Biochemist: The target is an MG284/MPN403 family protein from Ureaplasma.

Target sequence: MPVITPKVAQIRTIFQEYKKARHQLKALDIINEYSPSIATNVTQSIKWSKTLVEYTQIILNNMSREGSEILTHLYINEFQAKQLNYSPSSFYVKHKKAVDEFISLLNIYPSFAEKLFPNTPIIF

Starting minibinder: SDEEFRLDLRAFQLAHQAYRDLARRIGYDAASAVMRRAVRRLVELSSDKERIISVLEDFLRYLEERPDERLTPEELERLFERFAAPLQ

A model of the two together, with the target as the first chain:
């Protein structure tokens, strides 16, 4: 289990919110298939879920491939670190780099970070 | 508004695509520093998201057309300022 630093705690929170948002959007797709009139009424209430998913996916698609795979494995799929086939020391270094990269990209265009953490300073 | 959301998303996407191109040239740390400073500069210069998008599109197009051009982080910042100049 990776050491819980302030950056790791922030990443875990972002990806937990990302997973909730994905579930909400998937549920909306199901509702739209069976009852389009209800889905239309709900779509406006999930604008934040769409924002969160789209912004997070942009970061994951444009960061380093190795970093994206590590974060997806640990924080989206919740698989064990040992399944990544790194030594413990190599994993520590690569995980830290992936976390640092994601946070750095979160802050390139500040509007997303401001929406995620309106009352909390962004950790660099 | 839906239009403002689309423009924010477009600007975000372009900034990250430019980051990826820069990371190939100068590494991830320098690329993030360059792009963070560049975007902060754009936001300081203009509240017009379409103008911000245009600058990012022109910068990215320049880079994509010249994949083998070797530029230092400082040269990339100066190049970006050339594209941002009309916003002043």
């Amino acid at each position: 289990m990776p050491v819980i630093t302030p950056k790791v705690a922030q990443i875990r929170t972002i990806f937990q919110e990302y997973k909730k948002a994905r579930h909400q959007l998937k549920a909306l797709d199901i509702i739209n298939e069976y009852s389009p009139s209800i889905a239309t009424n709900v779509t406006q209430s999930i604008k934040w879920s769409k924002t969160l998913v789209e912004y997070t996916q942009i970061i994951l698609n444009n960061m380093s491939r190795e970093g994206s795979e590590i974060l997806t494995h640990l924080y989206i799929n919740e698989f064990q670190a040992k399944q990544l086939n790194y030594s413990p020391s190599s994993f520590y270094v690569k995980h830290k780099k992936a976390v640092d990269e994601f946070i750095s990209l979160l802050n390139i265009y500040p509007s997303f970070a401001e929406k995620l953490f309106p009352n909390t300073p962004i950790i660099f | 508004s839906d239009e403002e959301f689309r423009l924010d998303l477009r600007a975000f996407q372009l900034a990250h695509q430019a980051y990826r191109d820069l990371a190939r040239r100068i590494g991830y740390d320098a690329a993030s520093a360059v792009m963070r400073r560049a975007v902060r500069r754009l936001v300081e210069l203009s509240s017009d998201k379409e103008r911000i998008i245009s600058v990012l599109e022109d910068f990215l197009r320049y880079l994509e057309e010249r994949p083998d051009e070797r530029l230092t982080p400082e040269e990339l910042e100066r190049l970006f300022e050339r594209f941002a100049a009309p916003l002043q």

Structural biologist: Every structure and binding effect here is a computed prediction and may be mistaken.

Biochemist: Tell me whether swapping the binder's phenylalanine 12 to serine affects binding.

Structural biologist: It seems to: predicted binding weakens sharply. Phe12 nestles among the target's Tyr55, Ile58, Ile59, Tyr109 and Phe112, and with serine no reliable complex emerges. A small polar group probably leaves that hydrophobic pocket unfilled.

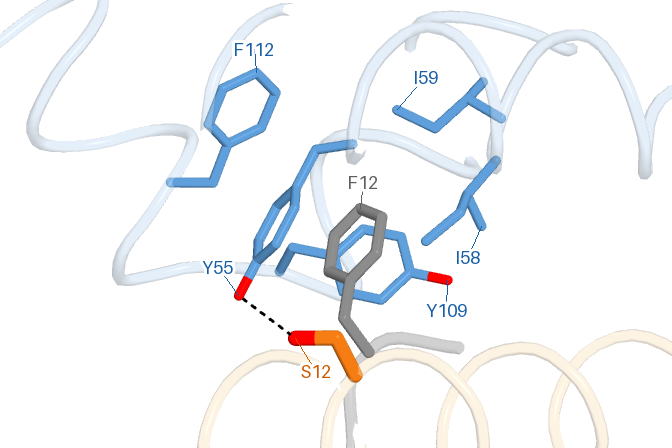
Phenylalanine 12 to serine beside Tyr55, Ile59 and Phe112, with the old side chain gray, the new orange and target residues blue. In every panel, a dashed line is a polar contact in that particular model; some don't hold up in repeat predictions, and the text doesn't count them.

Biochemist: Following phenylalanine 5 to leucine, how does the binder compare with the starting design?

Structural biologist: It is predicted to bind better and becomes the current lead. Position 5 trades the target's Thr51 for Trp48, perhaps a better hydrophobic partner. The binder's Gln13 also gains a hydrogen bond to target Glu54, though Tyr19 loses one to target Glu101.

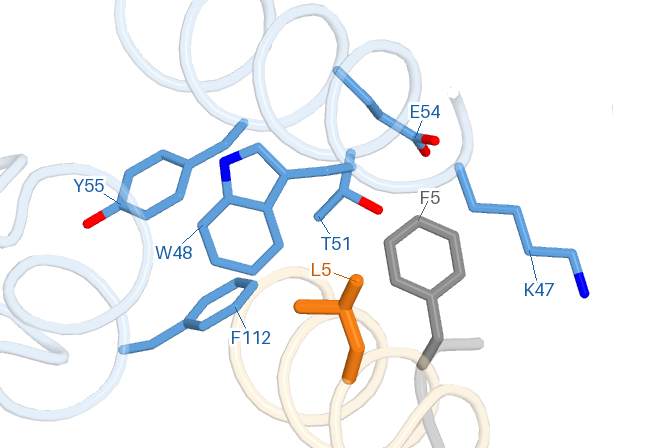
Phenylalanine 5 to leucine near the target's Trp48 and Thr51.

Biochemist: Does alanine 15 to leucine, with lysine 49 to threonine, leave binding intact?

Structural biologist: No, modelled binding suffers badly. Ala15 only grazes the target's Ile108, and Lys49 lies near the like-charged target Lys115. The candidate has no dependable pose; leucine may crowd the interface, but either swap could be responsible.

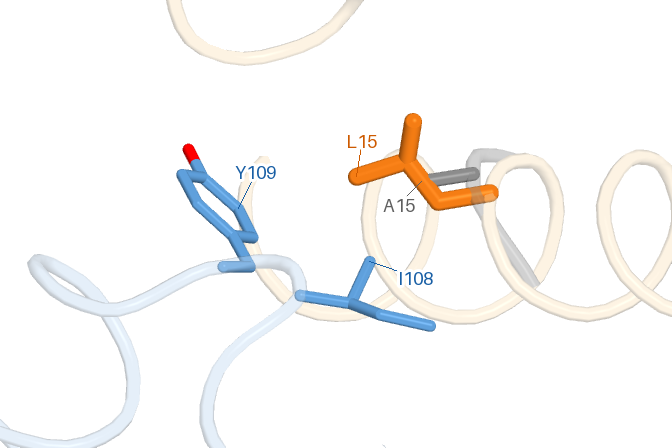
Alanine 15 to leucine near the target's Ile108 and Tyr109.

Biochemist: Does glutamine 17 to arginine, with tyrosine 19 to serine, improve or worsen binding?

Structural biologist: It improves predicted binding, so both swaps join the current lead. Position 17 makes no consistent contact either way, and Ser19 gives up most of tyrosine's packing against the target's Leu105 and Ile108. The binder may settle differently, since its His16 now meets target Asn62 and its Arg20 bonds to target Asn61's backbone.

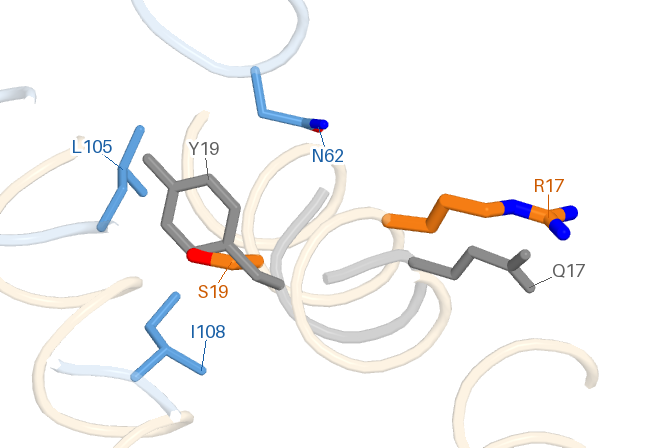
Glutamine 17 to arginine and tyrosine 19 to serine, with the target's Asn62, Leu105 and Ile108.

Biochemist: Tell me whether alanine 11 to arginine has an effect.

Structural biologist: Predicted binding weakens greatly. Alanine just brushes the target's Tyr109, whereas arginine packs and hydrogen-bonds there. However, the binder's Asp8 stops packing against that tyrosine and His16 leaves target Asn62, suggesting that the long side chain disturbs the fit.

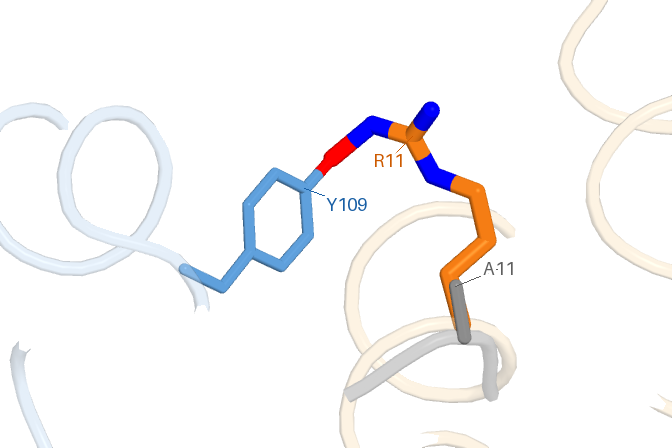
Alanine 11 to arginine beside the target's Tyr109.

Biochemist: After leucine 5 to valine and glutamine 13 to methionine, how does the candidate compare?

Structural biologist: It is expected to bind comparably, so the current lead stays. Valine rests on the target's Thr51 instead of Trp48, and methionine keeps glutamine's contact with target Ile58. Both positions seem accommodating.

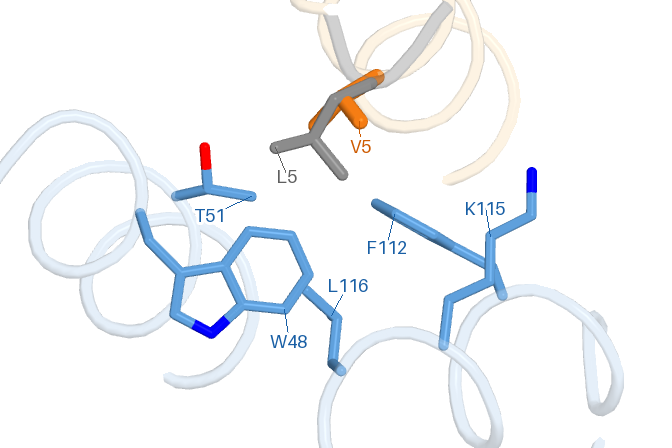
Leucine 5 to valine near the target's Trp48 and Thr51.

Biochemist: Does tyrosine 28 to glutamine, with methionine 35 to phenylalanine, preserve binding?

Structural biologist: No, it impairs predicted binding. Tyr28 skims the target's Asn62, Met63, Ser64 and Glu101; glutamine skims only Glu101. Position 35 stays against target Ile108, while the binder's Asp8 abandons target Tyr109 for other partners. These shifts don't single out a cause.

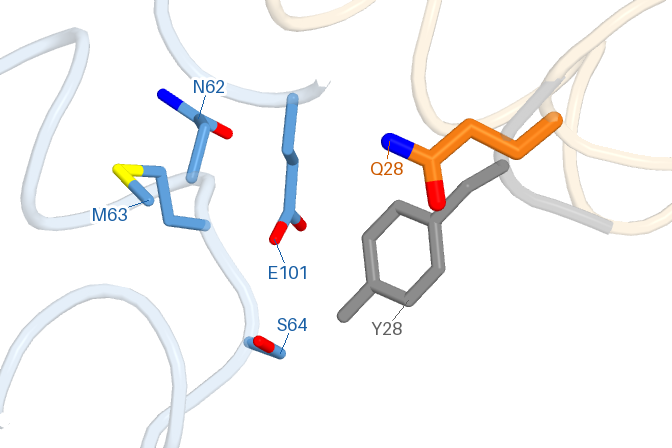
Tyrosine 28 to glutamine near the target's Asn62, Ser64 and Glu101.

Biochemist: Is binding better or worse with aspartate 8 to methionine and histidine 16 to tyrosine?

Structural biologist: Much worse, as modelled. Position 8 loses its hydrogen bond to the target's Tyr109 and salt bridge to Lys115, keeping only Phe112. Tyr16 retains histidine's contacts and adds a hydrogen bond to target Tyr55, but the binder's Phe12 loses target Ile59. The larger ring may be crowding its neighbor.

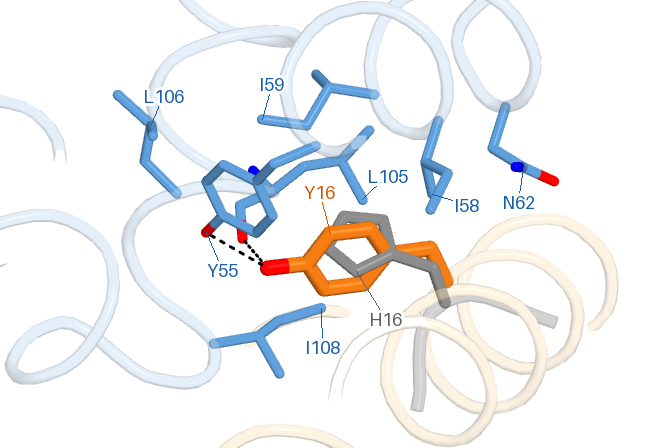
Histidine 16 to tyrosine among the target's Tyr55, Ile58, Ile59 and Leu105.

Biochemist: Do aspartate 8 to phenylalanine and glutamine 13 to phenylalanine affect binding?

Structural biologist: They seem to: predicted binding falls steeply. Asp8 engages the target's Tyr109, Phe112 and Lys115, and Gln13 lies against target Ile58. With both rings, the binder's placement becomes uncertain, possibly because one or both are too bulky.

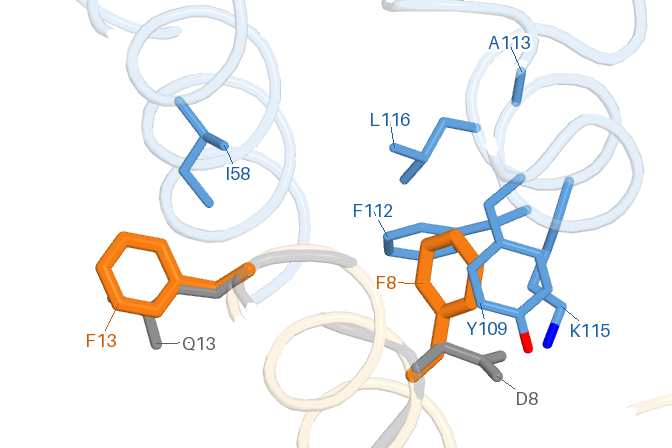
Aspartate 8 and glutamine 13 to phenylalanine, laid onto the earlier design's pose near the target's Ile58, Tyr109 and Phe112.

Biochemist: Following phenylalanine 12 to tryptophan and arginine 36 to lysine, how does it compare?

Structural biologist: It is predicted to bind far worse than the current lead. Tryptophan keeps phenylalanine's partners and hydrogen-bonds to the target's Leu106 backbone, but several nearby contacts vanish, as though it wedges the surfaces apart. Lys36 also loosens arginine's packing against target Asn107 and Ile108, so either swap could matter.

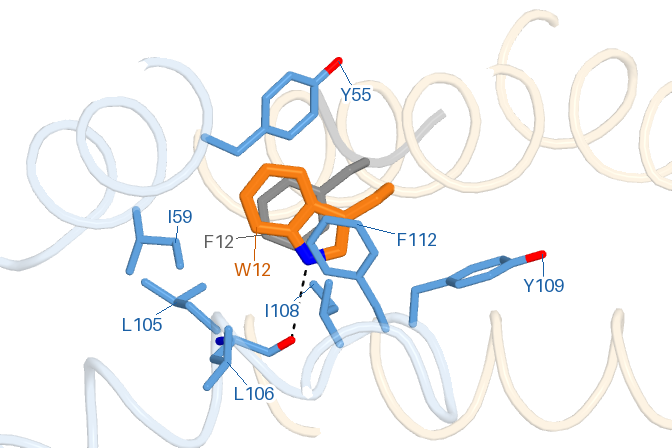
Phenylalanine 12 to tryptophan among the target's Tyr55, Leu106, Tyr109 and Phe112.

Biochemist: Does binding survive serine 32 to tryptophan with arginine 36 to glutamine?

Structural biologist: It is weakened in the prediction. Trp32 replaces a hydrogen bond to the target's Ser104 with broad packing over Glu101, Ser104, Leu105 and Ile108. Gln36 keeps arginine's partners and bonds to target Ser104's backbone. The binder's Arg20 loses its bond to target Asn61, but the contacts don't clearly explain the decline.

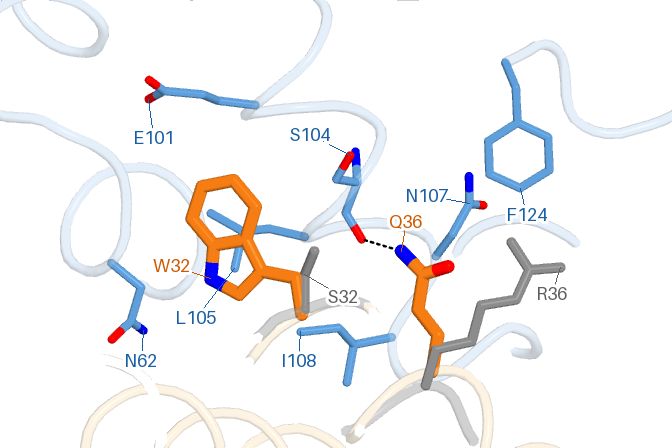
Serine 32 to tryptophan and arginine 36 to glutamine near the target's Ser104, Asn107 and Ile108.

Biochemist: Does aspartate 8 to methionine, with histidine 16 to leucine, help or hurt?

Structural biologist: It helps predicted binding, and the current lead takes both. Met8 exchanges polar bonds for packing against the target's Tyr109, Phe112 and Lys115. Leu16 gives up a hydrogen bond to target Leu105's backbone but still meets Ile58, Ile59, Asn62, Leu105 and Ile108. The earlier Met8 candidate differs only in having Tyr16, so this largely hydrophobic pocket apparently prefers leucine to tyrosine.

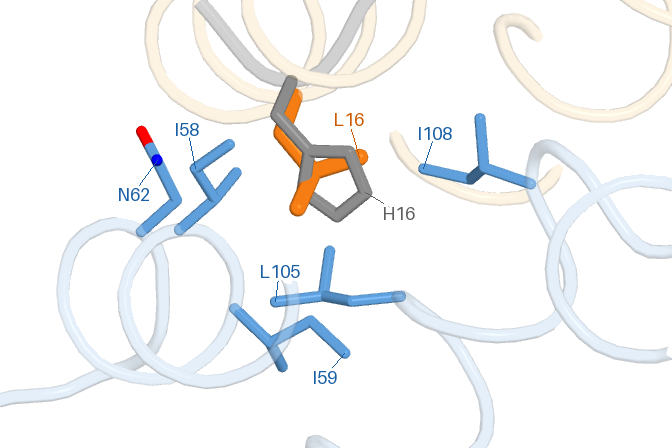
Histidine 16 to leucine among the target's Ile58, Ile59, Leu105 and Ile108.

Biochemist: Tell me whether leucine 16 to aspartate, with lysine 49 to glutamate, changes binding.

Structural biologist: Predicted binding weakens drastically, and no convincing pose remains. Burying a charge among the target's Ile58, Ile59, Leu105 and Ile108 is a likely cause. Lys49 hardly reaches target Tyr109, though its swap may contribute.

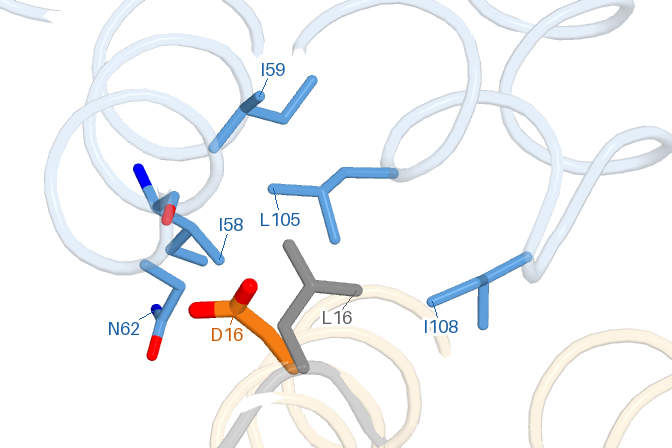
Leucine 16 to aspartate, laid onto the earlier design's pose beside the target's Ile58, Ile59 and Leu105.

Biochemist: How do leucine 5 to methionine and methionine 35 to alanine compare with the current lead?

Structural biologist: Expected binding is similar, and neither is kept. Met5 adds the target's Phe112 and Leu116 to leucine's Trp48 and Lys115, while Ala35 still meets target Ile108. Either both swaps matter little or their effects cancel.

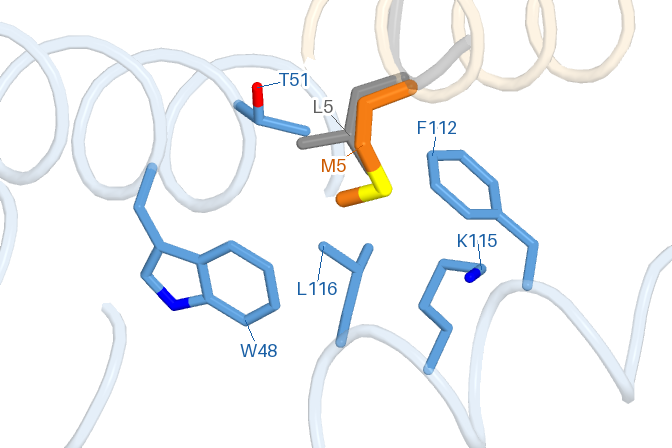
Leucine 5 to methionine near the target's Trp48, Phe112 and Leu116.

Biochemist: Does tyrosine 28 to phenylalanine, with lysine 49 to leucine, leave binding intact?

Structural biologist: Yes, predicted binding is essentially untouched, and the current lead stands. Phe28 loses a hydrogen bond to the target's Glu101 backbone but still covers Glu101, Ser104 and Leu105, suggesting the hydroxyl is dispensable. Position 49 remains marginal to the interface.

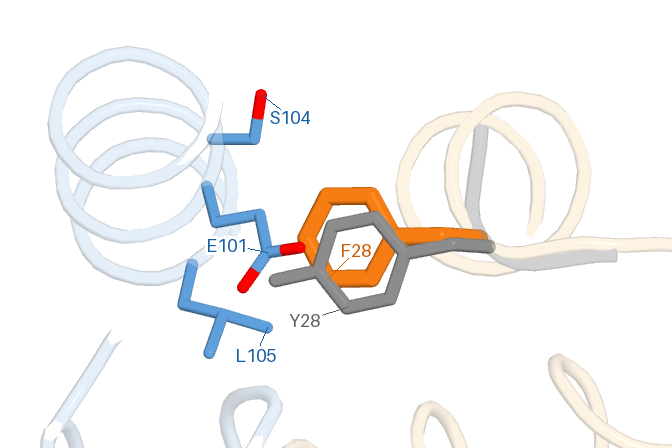
Tyrosine 28 to phenylalanine beside the target's Glu101, Ser104 and Leu105.

Biochemist: Do methionine 8 to phenylalanine and leucine 16 to phenylalanine improve or worsen binding?

Structural biologist: They worsen it greatly in the prediction. Phe8 keeps the target's Phe112 but loses Tyr109 and Lys115. Phe16 extends to target Tyr55, as Tyr16 does. Large rings may fit poorly at both sites, though this pair cannot separate them.

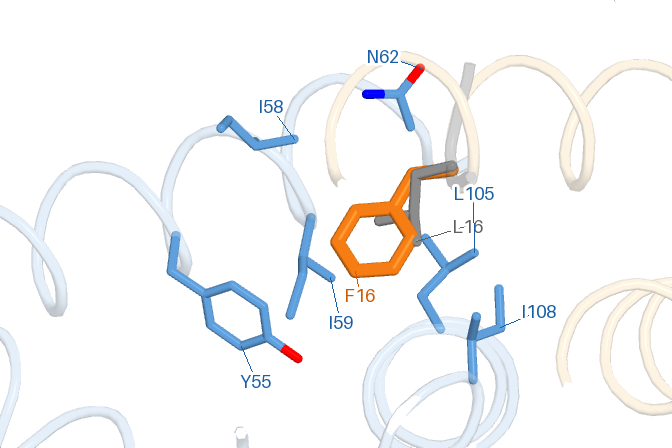
Leucine 16 to phenylalanine among the target's Tyr55, Ile58, Ile59 and Leu105.

Biochemist: Do arginine 20 to serine and methionine 35 to lysine affect binding?

Structural biologist: They seem to: modelled binding drops sharply. Ser20 loses arginine's hydrogen bonds to the target's Asn61 backbone and Asn62, and Lys35 largely leaves target Ile108. The binder's Leu16 also slips off target Ile58 and Ile59. A lost anchor or a charge beside hydrophobic surface could each explain it.

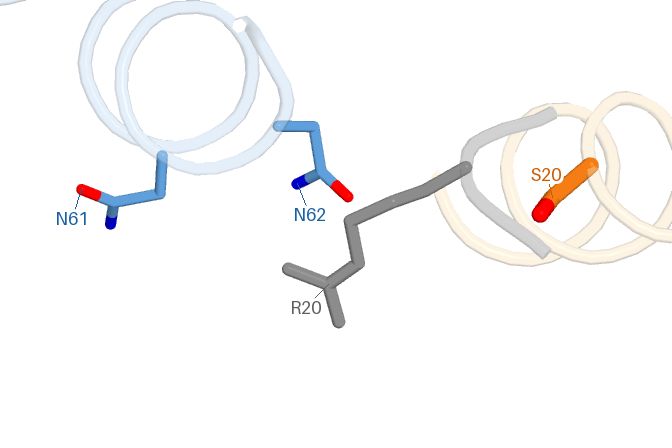
Arginine 20 to serine near the target's Asn61 and Asn62.

Biochemist: Which design comes out best overall?

Structural biologist: The one carrying Leu5, Met8, Leu16, Arg17 and Ser19, which has a confidently modelled interface and is predicted to bind far better than the start.

Final sequence: SDEELRLMLRAFQLALRASRDLARRIGYDAASAVMRRAVRRLVELSSDKERIISVLEDFLRYLEERPDERLTPEELERLFERFAAPLQ

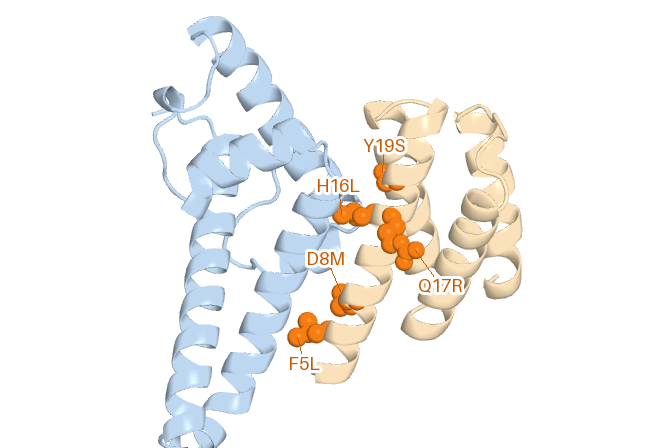
The final complex, with the target pale blue, the binder pale orange and side chains differing from the start as orange spheres.

Biochemist: What does this target want from a binder?

Structural biologist: The predictions favor a closely fitted hydrophobic face on the binder's first helix. Phe12 fills the pocket around the target's Tyr55, Ile59 and Phe112, Leu16 sits between target Ile58 and Leu105, and flexible Met8 covers target Tyr109. Position 5 suits a nonaromatic hydrophobic residue near target Trp48.

At the edge, they favor keeping Arg20 for hydrogen bonds to target Asn61 and Asn62. On the second helix, they favor a ring at 28, and uncharged 35 and Arg36 against target Ile108.

They disfavor serine at 12, arginine at 11 and, with less certainty because the swaps come in pairs, tryptophan at 12 or 32, leucine at 15, phenylalanine at 8, and aspartate or a large ring at 16. Fit appears to matter more than extra contacts.